The target was the ribosomal processing cysteine protease Prp from the Terrabacteria group, possibly a single domain of it.

Target sequence: MINIKKKKNVITISGHANYRDKDDIVCASVSSIMYTSVNALLRFDEKSIEYMDDGNTVTIKVNKDDDITNTLIINMLSLFNELALKYKKNINFEMEEE

Starting minibinder sequence: HRSRKLSPEAQSVAFAEFALADALEEVLRRGGGPSEERLEELDRAKERLREEAENGDDERAYEAAEELQDIAIEVLREQ

A model of the two together, with the target as the first chain:
């Protein structure tokens, strides 16, 4: 199961979809959305986020609070939510407001 | 007999780039908006990506998706 979690300004993505052994379109979809969004954020402003991948967990720390950065982050989270609704057994998506 | 659809990876990239461009365009319009010329440029890039996705050409779809993001980011920086 892929776990996507947002707590405050930190987003984490970890785990495996376990959808299929050979061609895991759920993992591919999550990765594509994440990389596309991260690339756009950093191309817009290299200080907008911090991106870390330790091989097990991808961590995105949001460092700017401007309309463009927030729009890109909200778009990414919205796309993750759509995937999680479609693949309920493979993706756990949680947003925790504090 | 040839496939007429993108690979899962290329399809996911195209999907994400369309959504990103649409979201940015909406935000930009609220702020006074890009010029009509820039909006037309965004529209043409979106149509190109749609065409390549329908043709099932992974490499061309990646190129169209990259062009779409390039234009969107340029427009953002002009605001």
């Amino acid at each position: 199961m892929i776990n996507i979690k947002k707590k405050k300004n930190v987003i984490t993505i970890s785990g495996h979809a376990n959808y299929r052994d050979k061609d895991d379109i759920v993992c591919a979809s999550v990765s594509s959305i994440m990389y596309t969004s991260v690339n756009a954020l950093l191309r817009f402003d290299e200080k907008s986020i911090e991106y870390m991948d330790d091989g097990n967990t991808v961590t995105i720390k949001v460092n700017k609070d401007d309309d463009i950065t927030n729009t890109l982050i909200i778009n990414m989270l919205s796309l993750f939510n759509e995937l999680a609704l479609k693949y309920k057994k493979n993706i756990n998506f949680e947003m925790e407001e504090e | 007999h040839r496939s007429r659809k993108l690979s899962p990876e290329a399809q996911s990239v195209a999907f994400a780039e369309f959504a990103l461009a649409d979201a940015l365009e909406e935000v930009l319009r609220r702020g006074g908006g890009p010029s009509e010329e820039r909006l037309e440029e965004l529209d043409r890039a979106k149509e190109r990506l749609r065409e390549e996705a329908e043709n099932g050409d992974d490499e061309r779809a990646y190129e169209a998706a990259e062009e779409l993001q390039d234009i969107a980011i340029e427009v953002l920086r002009e605001q």

All structures and binding effects described here were computed rather than measured.

The I73V/L76E mutant was predicted to engage the target about as well as the starting design, which remained the current lead. In the binder's third helix, Val73 kept contact with target Arg43 but exchanged Ala40 for Phe44. Glu76 lay against Ile68, as leucine had, and also reached Phe44. Binder Gln69 lost its hydrogen bond to the backbone of target Thr36, so gains and losses may have cancelled.

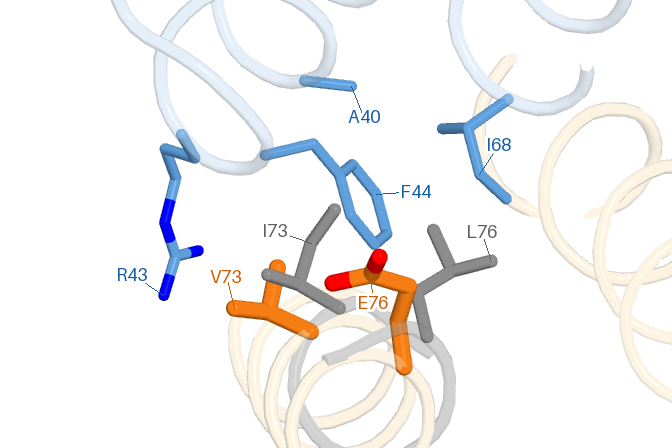
I73V and L76E near target Ala40, Arg43, Phe44 and Ile68, with old side chains gray, new ones orange and target residues blue. The close-ups each come from a single predicted structure, whose polar contacts are dashed; a bond that most other predictions lack is treated as absent in the text.

In terms of predicted binding, A16G/L24K was a large step backward from the current lead. In the binder's first helix, Ala16 had rested against target Ile33 and Thr36, and Leu24 against Leu72. The mutant could not be placed reliably on the target. Glycine removes a methyl group and tends to destabilize helices, while lysine brings charge to a nonpolar contact, so either could have been responsible.

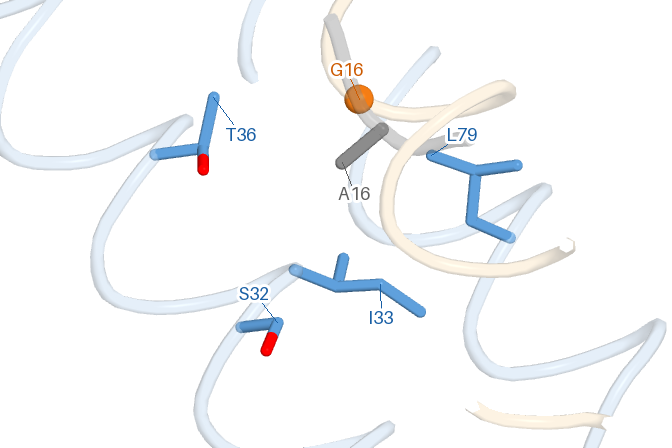
A16G with target Ser32, Ile33, Thr36 and Leu79.

Computationally, the binder carrying Q69D bound less favorably than the current lead. Gln69 had hydrogen-bonded to target Asn39, Arg43 and the Thr36 backbone while lying against Ala40. The mutant's binding arrangement was uncertain, but aspartate is shorter and has no side-chain hydrogen-bond donor, so it probably could not sustain this network.

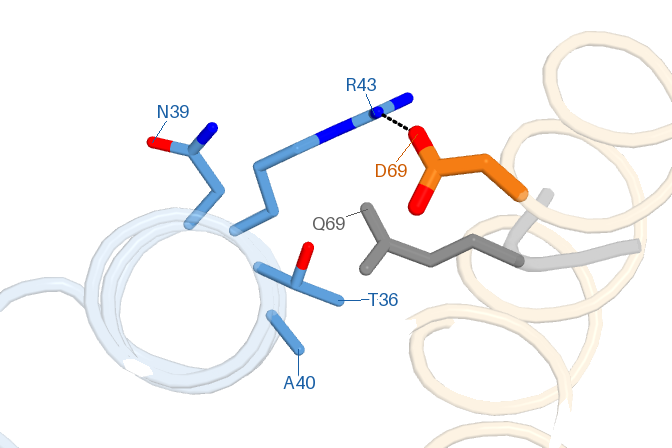
Q69D with target Thr36, Asn39, Ala40 and Arg43.

The modelled outcome of V13Y was a large gain in binding, and this mutant became the current lead. Val13, in the first helix, had only grazed target Ser32. Tyrosine lay against target Thr36, and binder Ala16 gained contact with Ser32. The larger aromatic side chain probably covered surface that valine had been too short to reach.

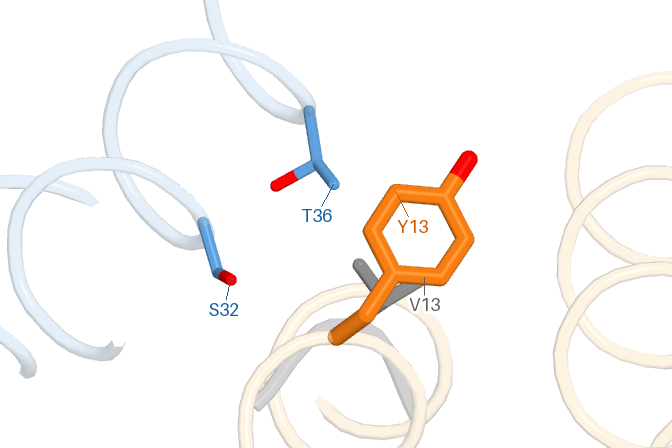
V13Y with target Ser32 and Thr36.

For the I73V/L76Y mutant, predicted affinity fell below that of the current lead. Val73 again traded target Ala40 for Phe44, while Tyr76 touched Phe44 and Ile68, as Leu76 did in the lead. Binder Leu24 gained those same partners, so the contacts did not explain the decline. Since I73V had earlier been tolerated alongside glutamate, tyrosine may have fitted poorly, although the background had also changed.

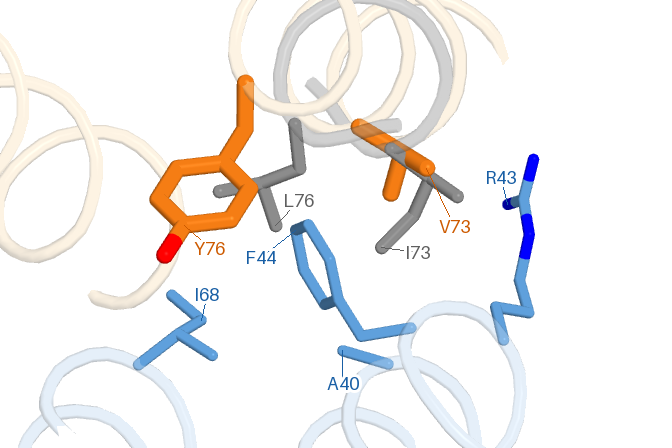
I73V and L76Y with target Ala40, Arg43, Phe44 and Ile68.

With G33K, predicted engagement with the target strengthened, and the mutant became the current lead. Neither residue at this binder loop position touched the target consistently. Nearby, however, binder Arg30 gained a salt bridge to target Asp67 and a hydrogen bond to Thr71, and binder Arg77 met Phe44. Replacing a flexible glycine may have helped indirectly by steadying the end of the first helix.

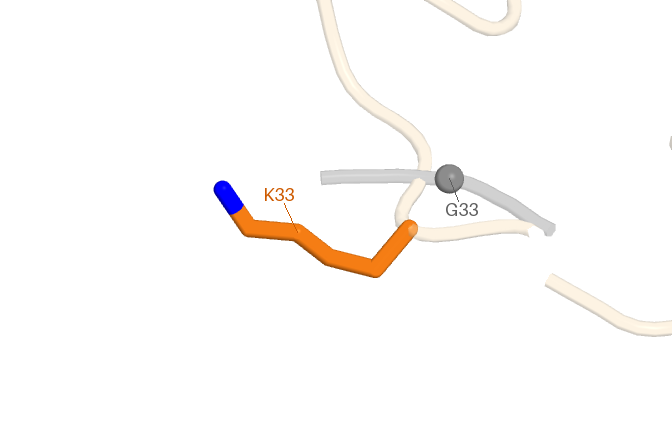
G33K, with no target residue close enough to be drawn.

Q79M was a step backward from the current lead in modelled binding. Neither glutamine nor methionine at the binder's C-terminus made lasting contact with the target. Binder Arg30 lost its hydrogen bond to target Thr71, and binder Arg77 lost contact with Phe44, suggesting an indirect effect.

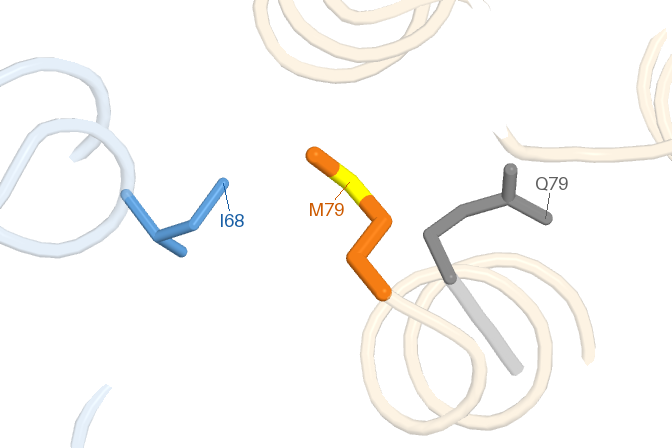
Q79M with target Ile68.

The binder carrying S12A/E67R was computed to bind more favorably than the current lead and took its place. In the first helix, Ser12 had hydrogen-bonded to target Ser29, whereas Ala12 sat against Ala28. Binder position 67, in the third helix, had no regular target partner before or after. Alanine's small, helix-favoring side chain may have suited the site, but neither replacement could be credited alone.

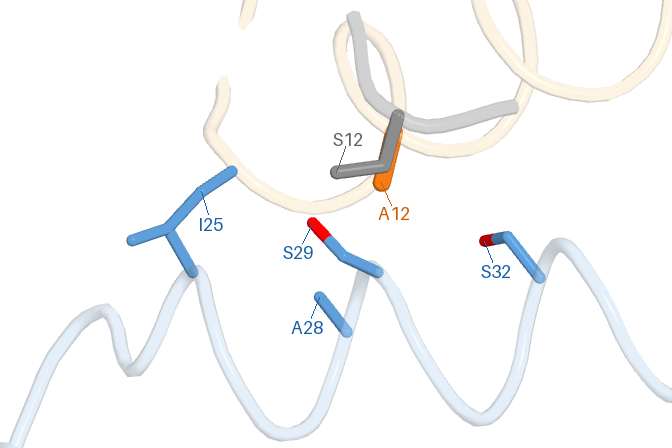
S12A with target Ile25, Ala28, Ser29 and Ser32.

The predicted outcome of I73Y/R77Y was a large loss of binding. Tyr73 added target Asn39 and Arg43 to isoleucine's contact with Ala40. Tyr77 only brushed Arg43, giving up arginine's hydrogen bond to that residue's backbone and its contact with Phe44. Despite some new contacts elsewhere, binder Leu24 lost target Leu72, Arg30 lost its salt bridge to Asp67, and Gln69 lost its bond to the Thr36 backbone. The bulky rings may have shifted the binder's seating.

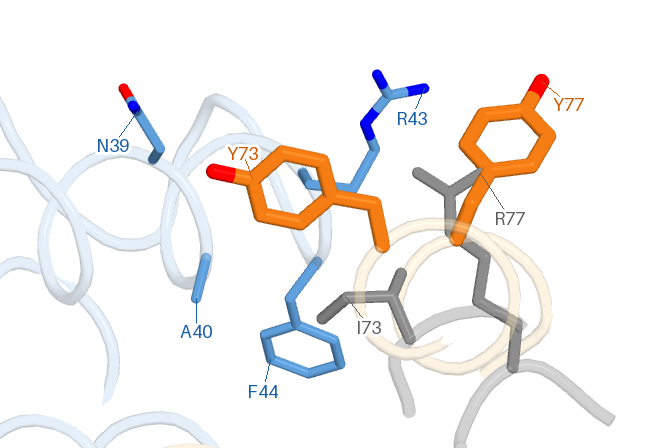
I73Y and R77Y with target Asn39, Ala40, Arg43 and Phe44.

For Q79M, now made in the lead containing Ala12 and Arg67, predicted affinity stayed about level, and the replacement was not kept. The binder's terminal residue again had no stable partner, and its Arg30 again lost the bond to target Thr71. Methionine thus offered no modelled advantage in either background.

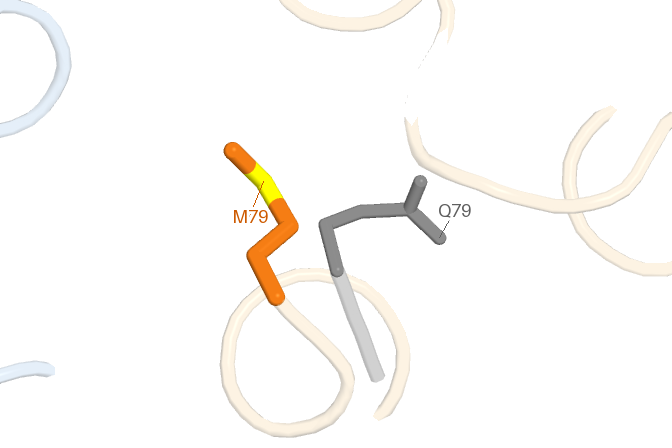
Q79M, with no target residue near enough to be shown.

The P8H/A12V mutant's predicted engagement with the target faded sharply. Binder Pro8 had touched target Asp23 and Ile25; histidine kept Ile25 and hydrogen-bonded to Ser29. Val12 contacted Ser29 in place of Ala28. Binder Glu9 was no longer close to the like-charged Asp23, but Ala16 lost target Ser32 and Leu20 lost Thr36. The larger side chains may together have lifted the first helix from the surface.

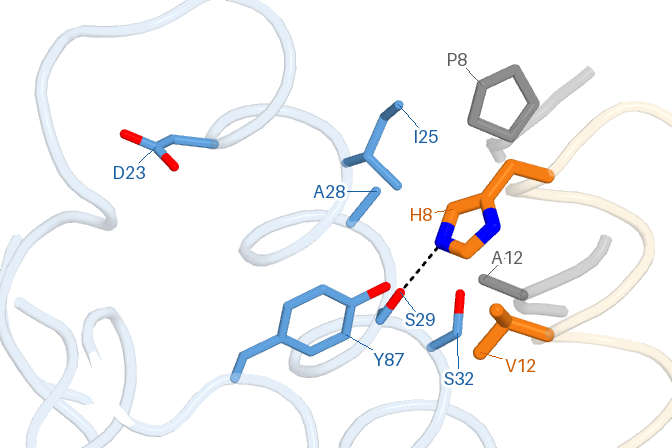
P8H and A12V with target Asp23, Ile25, Ala28, Ser29, Ser32 and Tyr87.

In terms of computed binding, L20F/L24M was far behind the current lead. Binder Phe20 retained leucine's contacts with target Thr36, Ala40 and Leu72, and Met24 still met Leu72. Binder Tyr13, however, lost its contact with Thr36. Both replacements were nonpolar, which suggested that shape mattered here as well as hydrophobicity, although their effects were not separated.

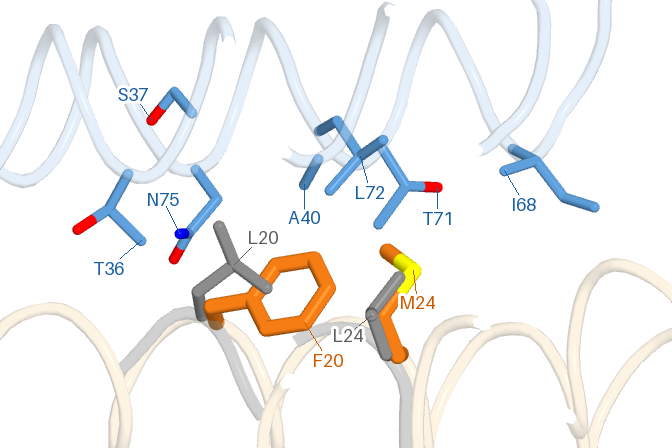
L20F and L24M with target Thr36, Ser37, Ala40, Ile68, Thr71, Leu72 and Asn75.

Computationally, the binder carrying D70Q bound comparably to the current lead, which was retained. Asp70, in the third helix, had formed a salt bridge with target Arg43, a residue that neutral glutamine only skimmed. Binder Ile73 gained contact with Arg43 and Phe44. Either this packing compensated or the salt bridge had contributed little.

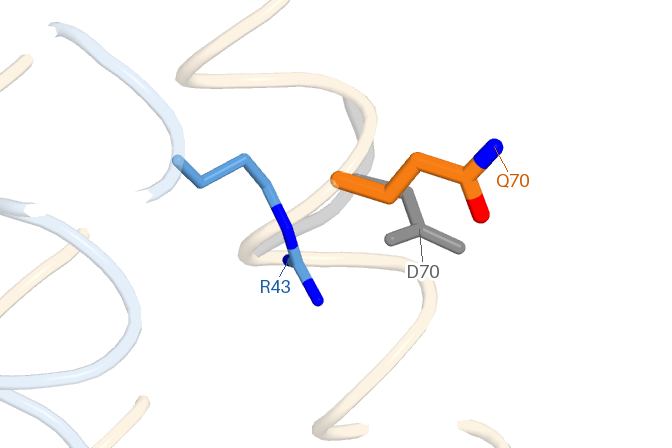
D70Q with target Arg43.

The modelled outcome of L24I/R77K was a gain in binding, making this mutant the current lead. Binder Ile24 kept the contact with target Leu72, and Lys77 preserved both the hydrogen bond to the Arg43 backbone and the contact with Phe44. Binder Val27 gained target Ile68 and Ile73 gained Arg43, while Leu20 lost Leu72. These conservative replacements may have refined the fit, but their separate shares were unknown.

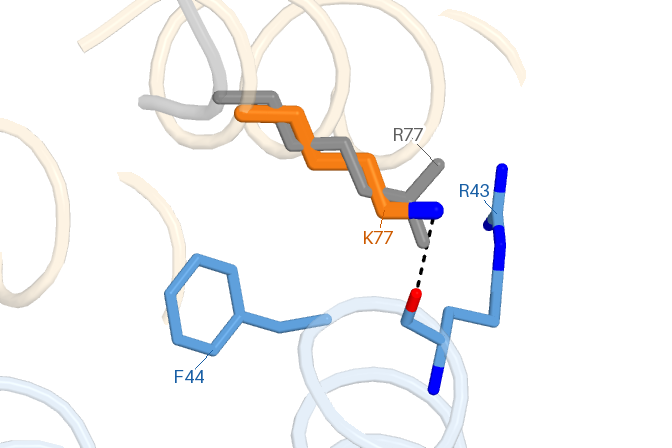
R77K with target Arg43 and Phe44.

For the Y62N mutant, predicted affinity stayed close to that of the current lead, and the replacement was not adopted. Neither side chain at this third-helix position engaged the target consistently, which probably explained the tolerance. Binder Leu20 lost contact with target Thr36 without evident cost.

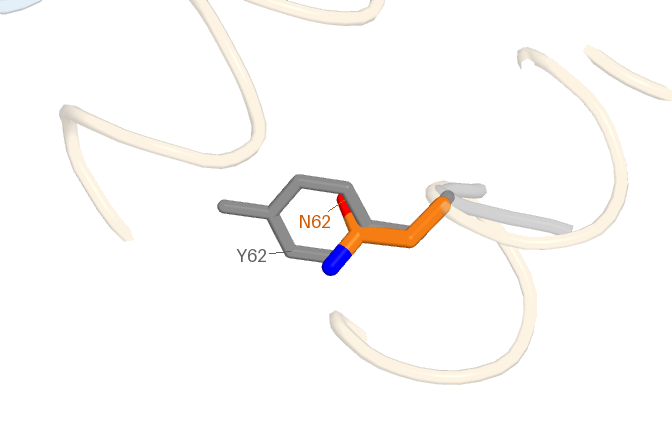
Y62N, with no target residue within drawing range.

With E66Q/Q69D, predicted engagement weakened relative to the current lead. Binder Glu66 had lacked a regular partner, and Gln66 made only marginal contact with target Arg43. Asp69 formed a salt bridge to Arg43 but gave up glutamine's bonds to Asn39 and the Thr36 backbone, along with its contact with Ala40. The charge pair apparently did not repay those losses.

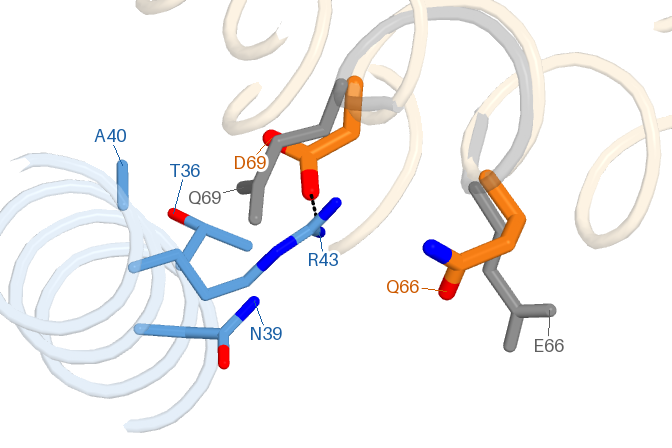
Q69D and E66Q with target Thr36, Asn39, Ala40 and Arg43.

E40R/Q69D was a step backward from the current lead in predicted binding. Binder position 40, in the second helix, had no persistent target contact with either charge. Asp69 paired with target Arg43 and this time kept a hydrogen bond to Asn39, but still missed Ala40 and the Thr36 backbone. Since Q69D had also been unfavorable alone, it was the likelier cause.

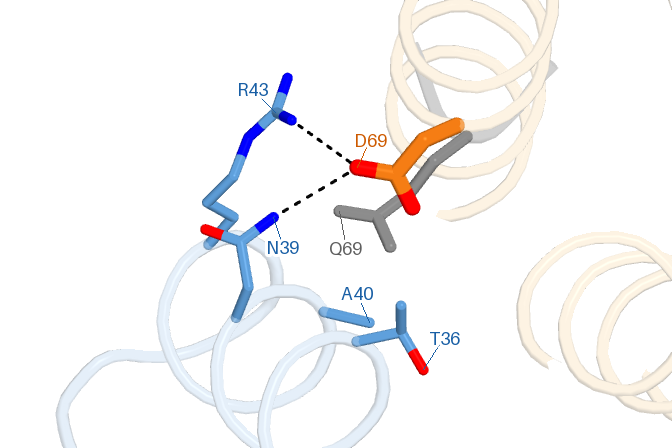
Q69D with target Thr36, Asn39, Ala40 and Arg43.

The binder carrying A16K/Q69M was computed to bind far less favorably than the current lead. Binder Ala16 had nestled against target Ser32, Ile33 and Thr36, and Gln69 had held its polar network around Thr36, Asn39 and Arg43. No dependable arrangement emerged for the mutant. Lysine was probably too long and too charged for alanine's site, and methionine could not reproduce glutamine's hydrogen bonds, so either may have contributed.

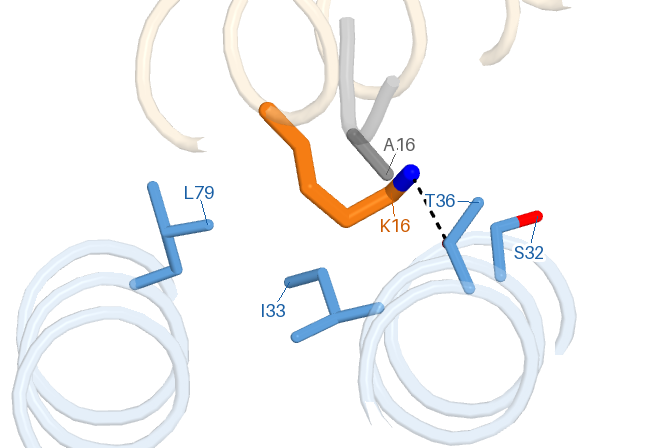
A16K with target Ser32, Ile33, Thr36 and Leu79.

The best design overall carried S12A, V13Y, L24I, G33K, E67R and R77K. It was predicted to bind far better than the starting design, and its interface was modelled with confidence.

Final sequence: HRSRKLSPEAQAYAFAEFALADAIEEVLRRGGKPSEERLEELDRAKERLREEAENGDDERAYEAAERLQDIAIEVLKEQ

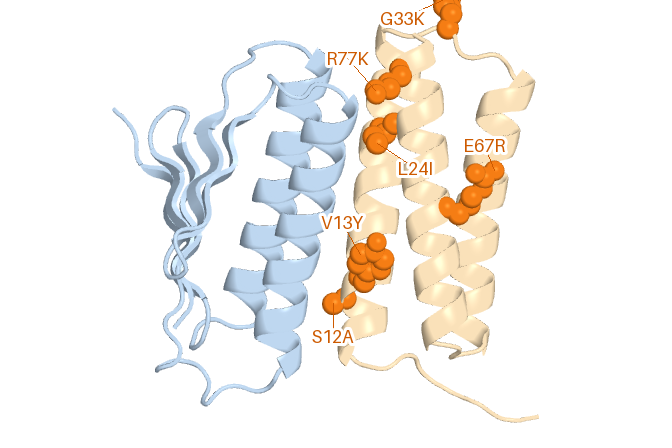
The final complex, with the target pale blue, the binder pale orange and side chains differing from the start as orange spheres.

Overall, the predictions favored a closely fitted, largely nonpolar first helix. This had small side chains at binder position 12, against target Ala28 and Ser29, and position 16, against Ser32, Ile33 and Thr36. The best-supported gain was tyrosine at 13, covering target Tyr35 and Thr36. Aliphatic residues at 20, 24 and 27 met target Thr36, Ala40, Ile68, Thr71 and Leu72, while binder Phe15 and Ala19 covered target Leu79. Binder Arg30 bonded to target Asp67 and Thr71, apparently helped by lysine in place of glycine at loop position 33.

On the third helix, the predictions favored glutamine at 69 for its bonds to target Asn39, Arg43 and the Thr36 backbone. They also favored aliphatic residues at 73 and 76 against target Ala40, Arg43, Phe44 and Ile68, and a long basic side chain at 77 reaching the Arg43 backbone. The salt bridge from binder Asp70 appeared dispensable. They disfavored aspartate at 69 and, on the evidence of paired replacements only, added bulk at 8, 12 or 20, glycine or lysine at 16, lysine or methionine at 24, and tyrosine at 73, 76 or 77.